Designing an antibody Fv against a bacterial HicB-like antitoxin

The target was a bacterial protein containing a HicB-like antitoxin domain: MKEYHINIFYSEEDGGYIADIPDLDSCSAFGATPEEALREVERAKAAWIEAAKEAGKPIPPPRYRPVIYQVGR

The starting Fv, numbered sequentially along each chain, was: VH: EVQLVESGAEVKKPGSSVKVSCKASGGSFYNYTVSWVRQAPGQGLEWMGRIILMFGSARYAQKFQGRVTITADESTSTAYMELSSLRSEDTAVYYCARNQMPIGAGALEYWGQGTTVTVSS VL: QSALTQPASVSGSLGQSVTISCTGTSSDVGGYDVRSWYQQHPGKAPNLMIYDTNRASGVSNRFSGSKSGNTASLTISGLQAEDEADYYCSSDRYALTAVFGGGTKLTVL

This is the structural model for those sequences.
Amino acid sequence: MKEYHINIFYSEEDGGYIADIPDLDSCSAFGATPEEALREVERAKAAWIEAAKEAGKPIPPPRYRPVIYQVGR
Amino acid sequence: EVQLVESGAEVKKPGSSVKVSCKASGGSFYNYTVSWVRQAPGQGLEWMGRIILMFGSARYAQKFQGRVTITADESTSTAYMELSSLRSEDTAVYYCARNQMPIGAGALEYWGQGTTVTVSS
Amino acid sequence: QSALTQPASVSGSLGQSVTISCTGTSSDVGGYDVRSWYQQHPGKAPNLMIYDTNRASGVSNRFSGSKSGNTASLTISGLQAEDEADYYCSSDRYALTAVFGGGTKLTVL
Repeated sequence: MKEYHINIFYSEEDGGYIADIPDLDSCSAFGATPEEALREVERAKAAWIEAAKEAGKPIPPPRYRPVIYQVGR
Repeated sequence: EVQLVESGAEVKKPGSSVKVSCKASGGSFYNYTVSWVRQAPGQGLEWMGRIILMFGSARYAQKFQGRVTITADESTSTAYMELSSLRSEDTAVYYCARNQMPIGAGALEYWGQGTTVTVSS
Repeated sequence: QSALTQPASVSGSLGQSVTISCTGTSSDVGGYDVRSWYQQHPGKAPNLMIYDTNRASGVSNRFSGSKSGNTASLTISGLQAEDEADYYCSSDRYALTAVFGGGTKLTVL
């Protein structure tokens, strides 16, 4: 029961926050606040999955893991 | 076979609006994103915006923000693009195109035939 | 406001190969990744040729796409007269927006 990873970050070019789900191709959304971006990407995720089911396309499992950098000392 | 058929050519006065339709056939309308792309005479392609059909959610290129409205009518399988406050530089062929993915702005797999809009001074 | 740079024109002889480049710029959130290539013959709508590493349905295996850094390339091998057209690269910015390159006119000699 793994959850999809969600990246939320500010974009200067767009003047707000982008939420992106790396495991689901082109599954992303925008919000003026991080909370709005999260709500919108959850809607996009639900829509993405529903469309894939209706089209008989496989649904990618949650596999993305963020990279953790170790800074030299 | 998916087909996108656009409305006929239009001649408009500066300051007016144009609304181009794009009727889809040969596939499911609900599970796609429709984009609008224009091309001025002798120029390149210019992406204008898209609508995610499942939620009726539209997003536009910054250049057109405030002048463009993209909508859809599921009952007729038709998307619309309305461009207001027309100027002579809006003279172009306007294409609708369907995304390969249900959500997204690119990967435009199917295209309409194009609608010529002429804005005469 | 194109974030993608293509040469204005390229040419090649029948049966040869040609490569069309497309260079994006970085943005504060990772830049525009070139994901697609389109062919457009005069007076006709564009046709999707390449999406990521995949050919669109019905596209000849003479067409291939590659990417290195923020430069994408479309390679057309075994040039035929009907390959003479305009070619556009495109990138999308997540599910928000897309942009096209300025286009490249391919002339087959």

All structures and binding outcomes here were computed predictions, and none was measured in an experiment.

The first round paired heavy I103V with light T97Y. Heavy I103 rested against target A44 and W48, while light T97 had no consistent partner. The modelled interaction got weaker, so the starting design remained the reference, the best design so far. The variant could not be placed reliably, which left the cause open.

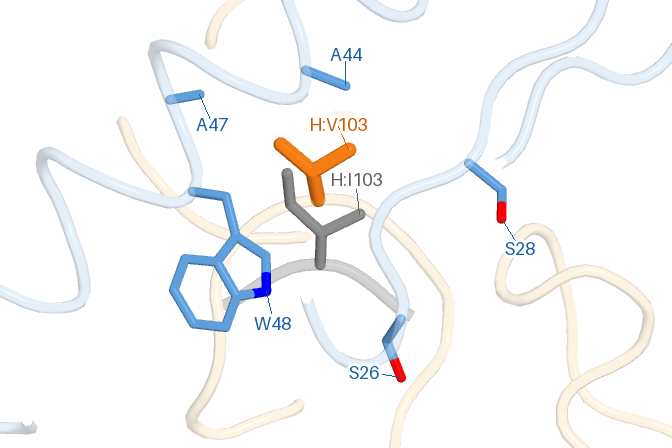
Heavy I103V is shown near target A44, A47 and W48, with the old side chain gray, the new one orange and target residues blue. Only one of the repeated predictions is pictured each time, with dashes for its possible hydrogen bonds; the text counts only contacts that most of the models share.

Round two combined heavy M54V, heavy M101N and light R35Y. The methionines touched target A47 and W48, respectively, and the arginine made a salt bridge to target D25 and a hydrogen bond to target S26. The set was predicted to diminish binding. With no dependable structure, no single replacement could be blamed.

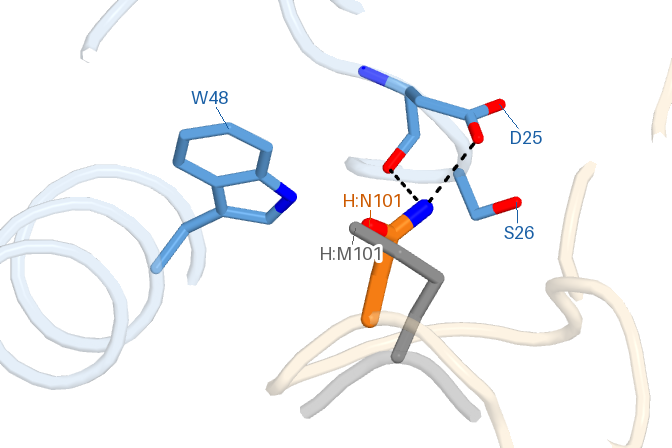
Heavy M101N is shown with target D25, S26 and W48.

Next came light D92T, at an aspartate that only grazed target S26. Predicted binding fell. The binding geometry became uncertain, and so faint an original contact did not explain the loss.

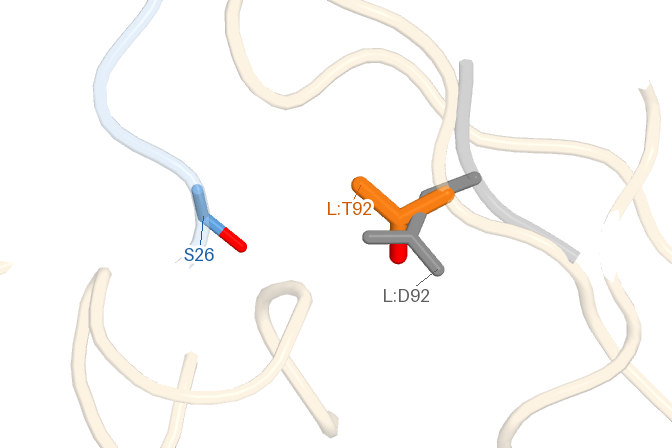
Light D92T is overlaid on the earlier pose beside target S26.

Round four tried light D28G and light Y51M. The aspartate hydrogen-bonded to the backbone of target E12, and the framework tyrosine to target D25. The modelled interaction weakened. No trustworthy pose emerged, although neither new side chain could have supplied those bonds.

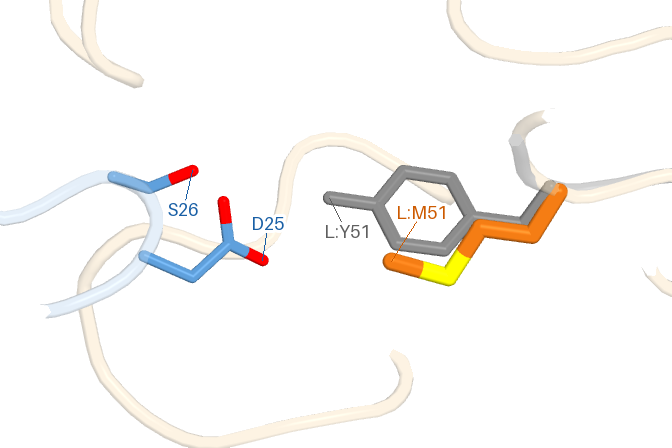
Light Y51M is overlaid on the earlier pose near target D25 and S26.

Round five brought heavy M54V, heavy R59F and light Y51F, whose original residues contacted target A47, F30 and D25, respectively. Predicted binding was about the same, and the reference stayed. None of the new residues kept a regular contact, suggesting that those interactions were dispensable in this combination.

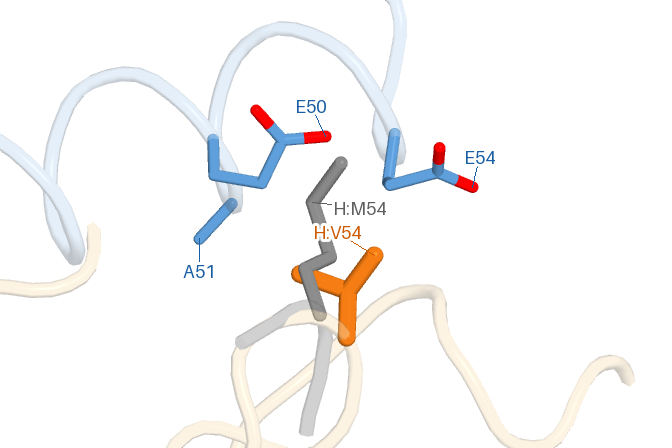
Heavy M54V is shown near target E50, A51 and E54, with the old binder overlaid on the new pose.

In round six, heavy F55L accompanied heavy Q100D. The CDR-H2 phenylalanine lay against R43 and A44 in the target's helix, and the CDR-H3 glutamine brushed target K57. The pair was predicted to boost binding and became the reference. Leucine kept both helix contacts, reached target A47 and added a backbone hydrogen bond to target R43, while aspartate still only brushed target K57. Elsewhere, light Y94 gained a backbone hydrogen bond to target S28. A better fit of leucine against the helix seemed plausible, though this round did not separate the replacements.

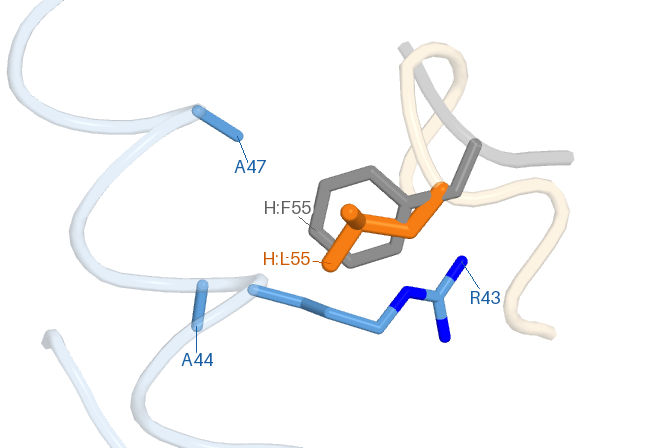
Heavy F55L is shown with target R43, A44 and A47.

Round seven made light Y94S in CDR-L3. The tyrosine covered the target's strand residues F9, I18 and D20 and had that backbone bond to target S28. The modelled interaction got weaker. Serine preserved the bond but none of the packing, which suggested that the large ring mattered.

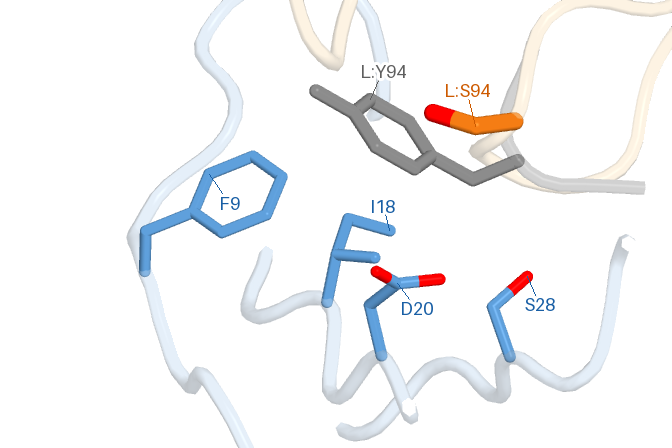
Light Y94S is shown with target F9, I18, D20 and S28.

Round eight joined heavy M54Y to light R35K. The methionine touched target A47 and E50, and the arginine paired with target D25. Together they were predicted to diminish binding. Lysine retained the salt bridge, but tyrosine touched only target A47, and heavy N31 and P102 lost contact with target A51 and A52. The bulky ring may have unsettled packing along the helix.

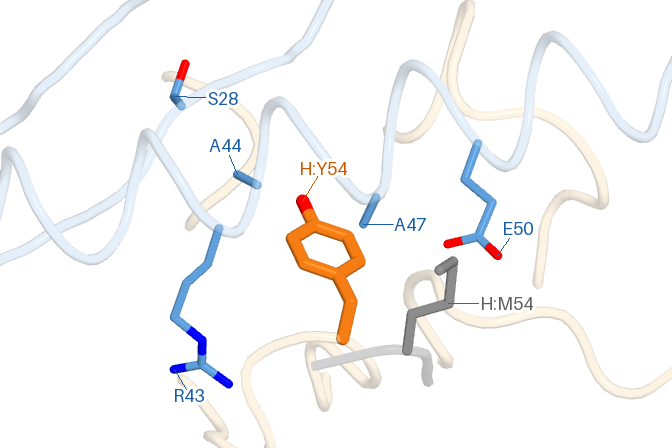
Heavy M54Y is shown with target R43, A44, A47 and E50.

Light D28N followed in round nine. This CDR-L1 aspartate touched target E12 and bonded to its backbone, but sat near the like charge of target E13. The modelled interaction hardly changed, and the reference was kept. Asparagine made no lasting contact, so relief from repulsion may have offset the lost bond.

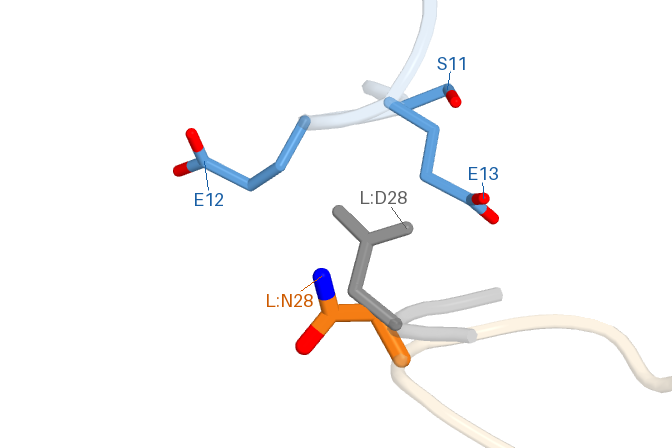
Light D28N is shown with target S11, E12 and E13.

Round ten combined heavy P102D and light Y94I. The proline lay against target W48 and A52, and the tyrosine across target F9, I18 and D20. The modelled interaction got far weaker. No reliable pose was found; a charge beside nonpolar helix residues, the loss of the ring, or both could have been responsible.

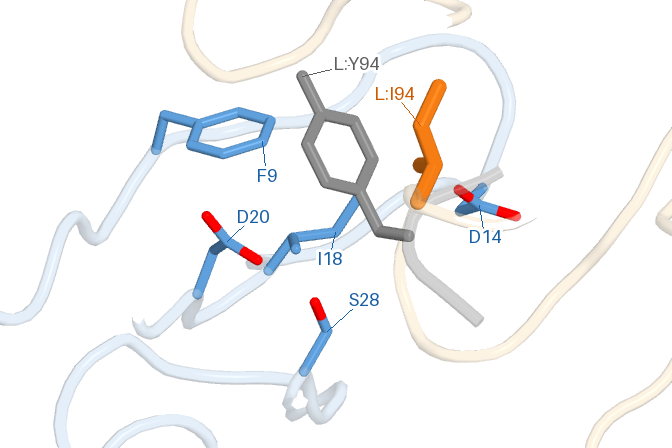
Light Y94I is shown with target F9, I18, D20 and S28.

Round eleven introduced heavy M101L, light Y94K and light L96F. The methionine skimmed target W48 and K57, the tyrosine occupied its strand patch, and the leucine touched target I18, A29 and F30. Predicted binding diminished. Heavy L101 only skimmed target D25, light F96 exchanged target I18 for S28, and light K94 scarcely reached target D20 and S28. Losing the tyrosine's packing was again a likely contributor.

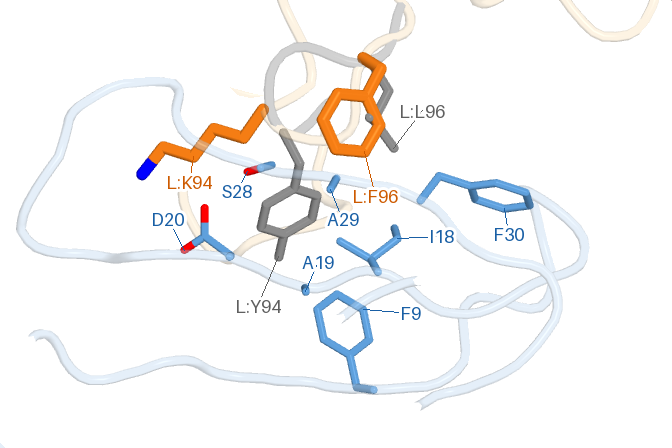
Light L96F and Y94K are shown with target F9, I18, D20, S28 and F30.

Round twelve tested heavy N31I in CDR-H1, where asparagine touched target A51 and hydrogen-bonded to target E54. The modelled interaction got stronger, making this the new reference. Isoleucine lay across target A51, E54 and A55. Alanines on a helix offer a shallow nonpolar surface, and covering it apparently outweighed the hydrogen bond.

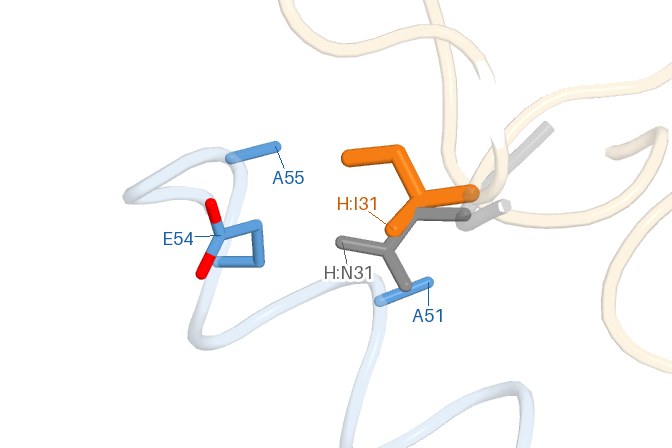
Heavy N31I is shown with target A51, E54 and A55.

Round thirteen paired heavy I103V with light V29I. The isoleucine by then touched target A47 and W48, and the valine target F9. Predicted binding stayed about level, so neither replacement was adopted. Both new residues kept the same partners, suggesting tolerance for a small change in size.

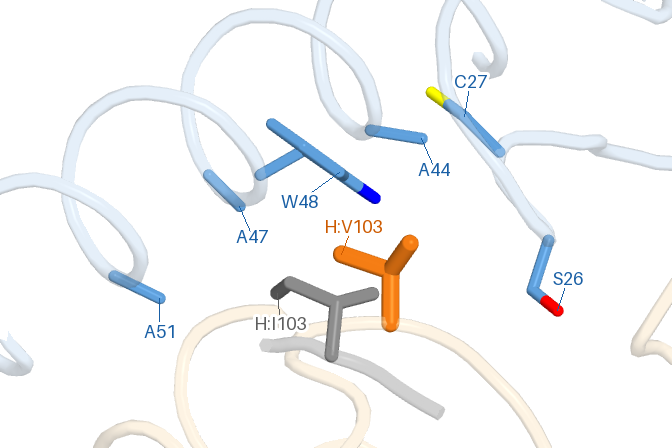
Heavy I103V is shown with target A44, A47, W48 and A51.

In round fourteen, light Y94D replaced the ring lying on target F9, I18 and D20. This was predicted to diminish binding greatly. The complex could not be modelled with confidence, but aspartate would have removed the packing and probably brought a negative charge near target D20, which could explain why it fared worse than serine had.

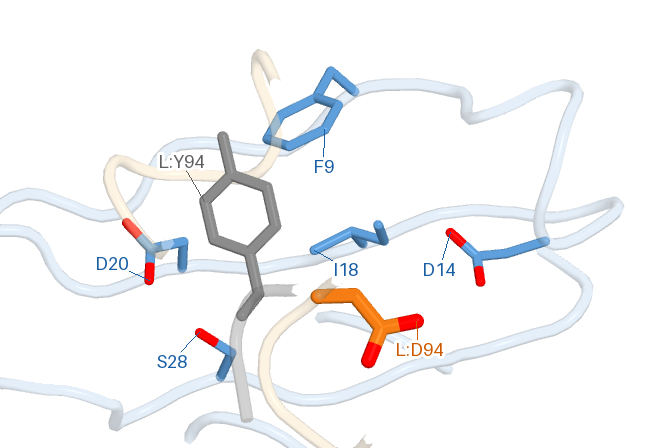
Light Y94D is overlaid on the earlier pose near target F9, I18 and D20.

Round fifteen made heavy L55K, at the leucine spanning target R43, A44 and A47. The modelled interaction became much weaker. Lysine touched only target A44, and the backbone bond disappeared. Its positive charge probably suited neither the target's arginine nor its alanines.

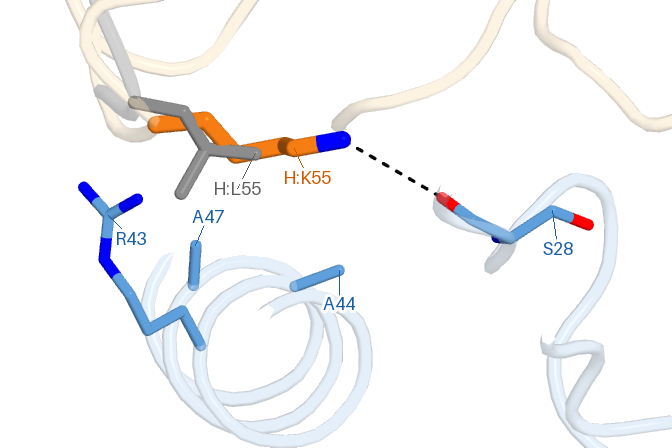
Heavy L55K is shown with target R43, A44 and A47.

Round sixteen tried heavy L55V at the same leucine, with the same helix contacts. Predicted binding dropped. Valine kept the packing and backbone bond at target R43 but seemed too short to reach target A44 and A47.

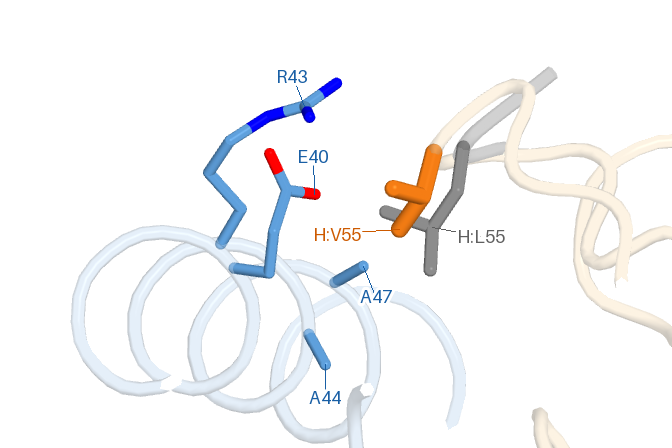
Heavy L55V is shown with target E40, R43, A44 and A47.

Round seventeen combined heavy L55F, again at the leucine on the helix, with heavy A105Y, at an alanine without a regular partner. The modelled interaction weakened. Tyrosine reached target D25, while phenylalanine touched target R43, A44 and A47 but lacked the backbone bond. That fitted a preference for leucine, although the tyrosine might also have contributed.

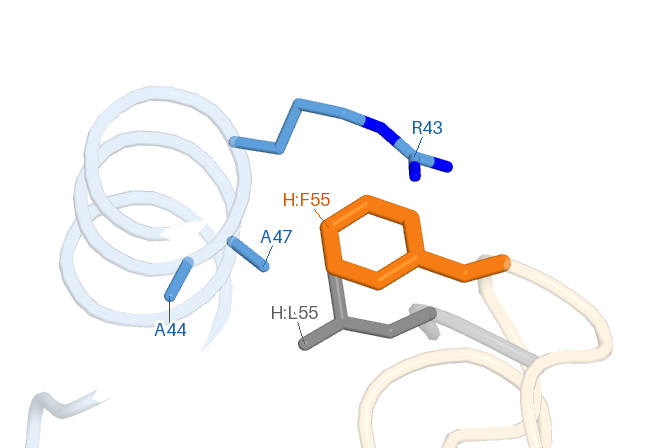
Heavy L55F is shown with target R43, A44 and A47.

Round eighteen brought heavy Y30R, heavy I103V and light T97Y. Heavy Y30 grazed target E50 and E54, heavy I103 touched target A47 and W48, and light T97 had no stable contact. The combination was predicted to boost binding and became the reference. Arginine formed salt bridges with both glutamates, valine kept the isoleucine's partners, and the new tyrosine touched and hydrogen-bonded to target D14. Light R93 lost its salt bridge to target E13. Because the other two replacements had diminished predicted binding in round one, the arginine seemed the likeliest source of the gain, but the background had changed and it was never tested alone.

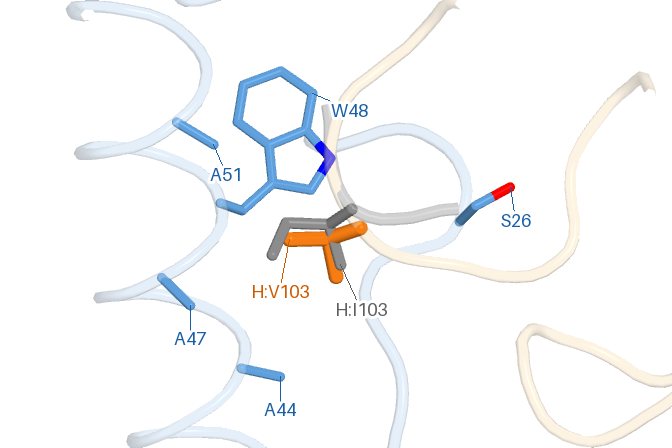
Heavy I103V is shown with target S26, A44, A47, W48 and A51.

That design was the best overall, with a confidently modelled interface and far stronger predicted binding than the start. It carried heavy Y30R, N31I, F55L, Q100D and I103V, together with light T97Y: VH: EVQLVESGAEVKKPGSSVKVSCKASGGSFRIYTVSWVRQAPGQGLEWMGRIILMLGSARYAQKFQGRVTITADESTSTAYMELSSLRSEDTAVYYCARNDMPVGAGALEYWGQGTTVTVSS VL: QSALTQPASVSGSLGQSVTISCTGTSSDVGGYDVRSWYQQHPGKAPNLMIYDTNRASGVSNRFSGSKSGNTASLTISGLQAEDEADYYCSSDRYALYAVFGGGTKLTVL

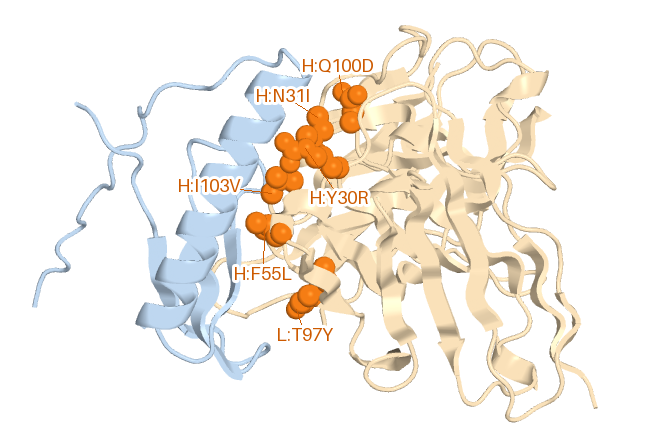
The final complex is shown with the target pale blue, the binder pale orange and side chains that differ from the start as orange spheres.

On the target's alanine-rich helix, the predictions favored aliphatic side chains: isoleucine at heavy 31, leucine at heavy 55 and either isoleucine or valine at heavy 103, alongside the retained heavy M54 and P102. They also appeared to favor a positive charge at heavy 30, facing target E50 and E54.

On the target's strands, they favored tyrosine at light 94 over every alternative tried, with light L96 covering the neighboring nonpolar surface. The acidic loops were met by polar partners, with light R35 and Y51 at target D25 and light R93 and Y97 at target D14, though their individual contributions were not isolated. The predictions argued against giving up the ring at light 94, especially for an acid, and against lysine or the shorter valine at heavy 55. Less certainly, they disfavored aromatic bulk at heavy 54 or 55 and an acid at heavy 102.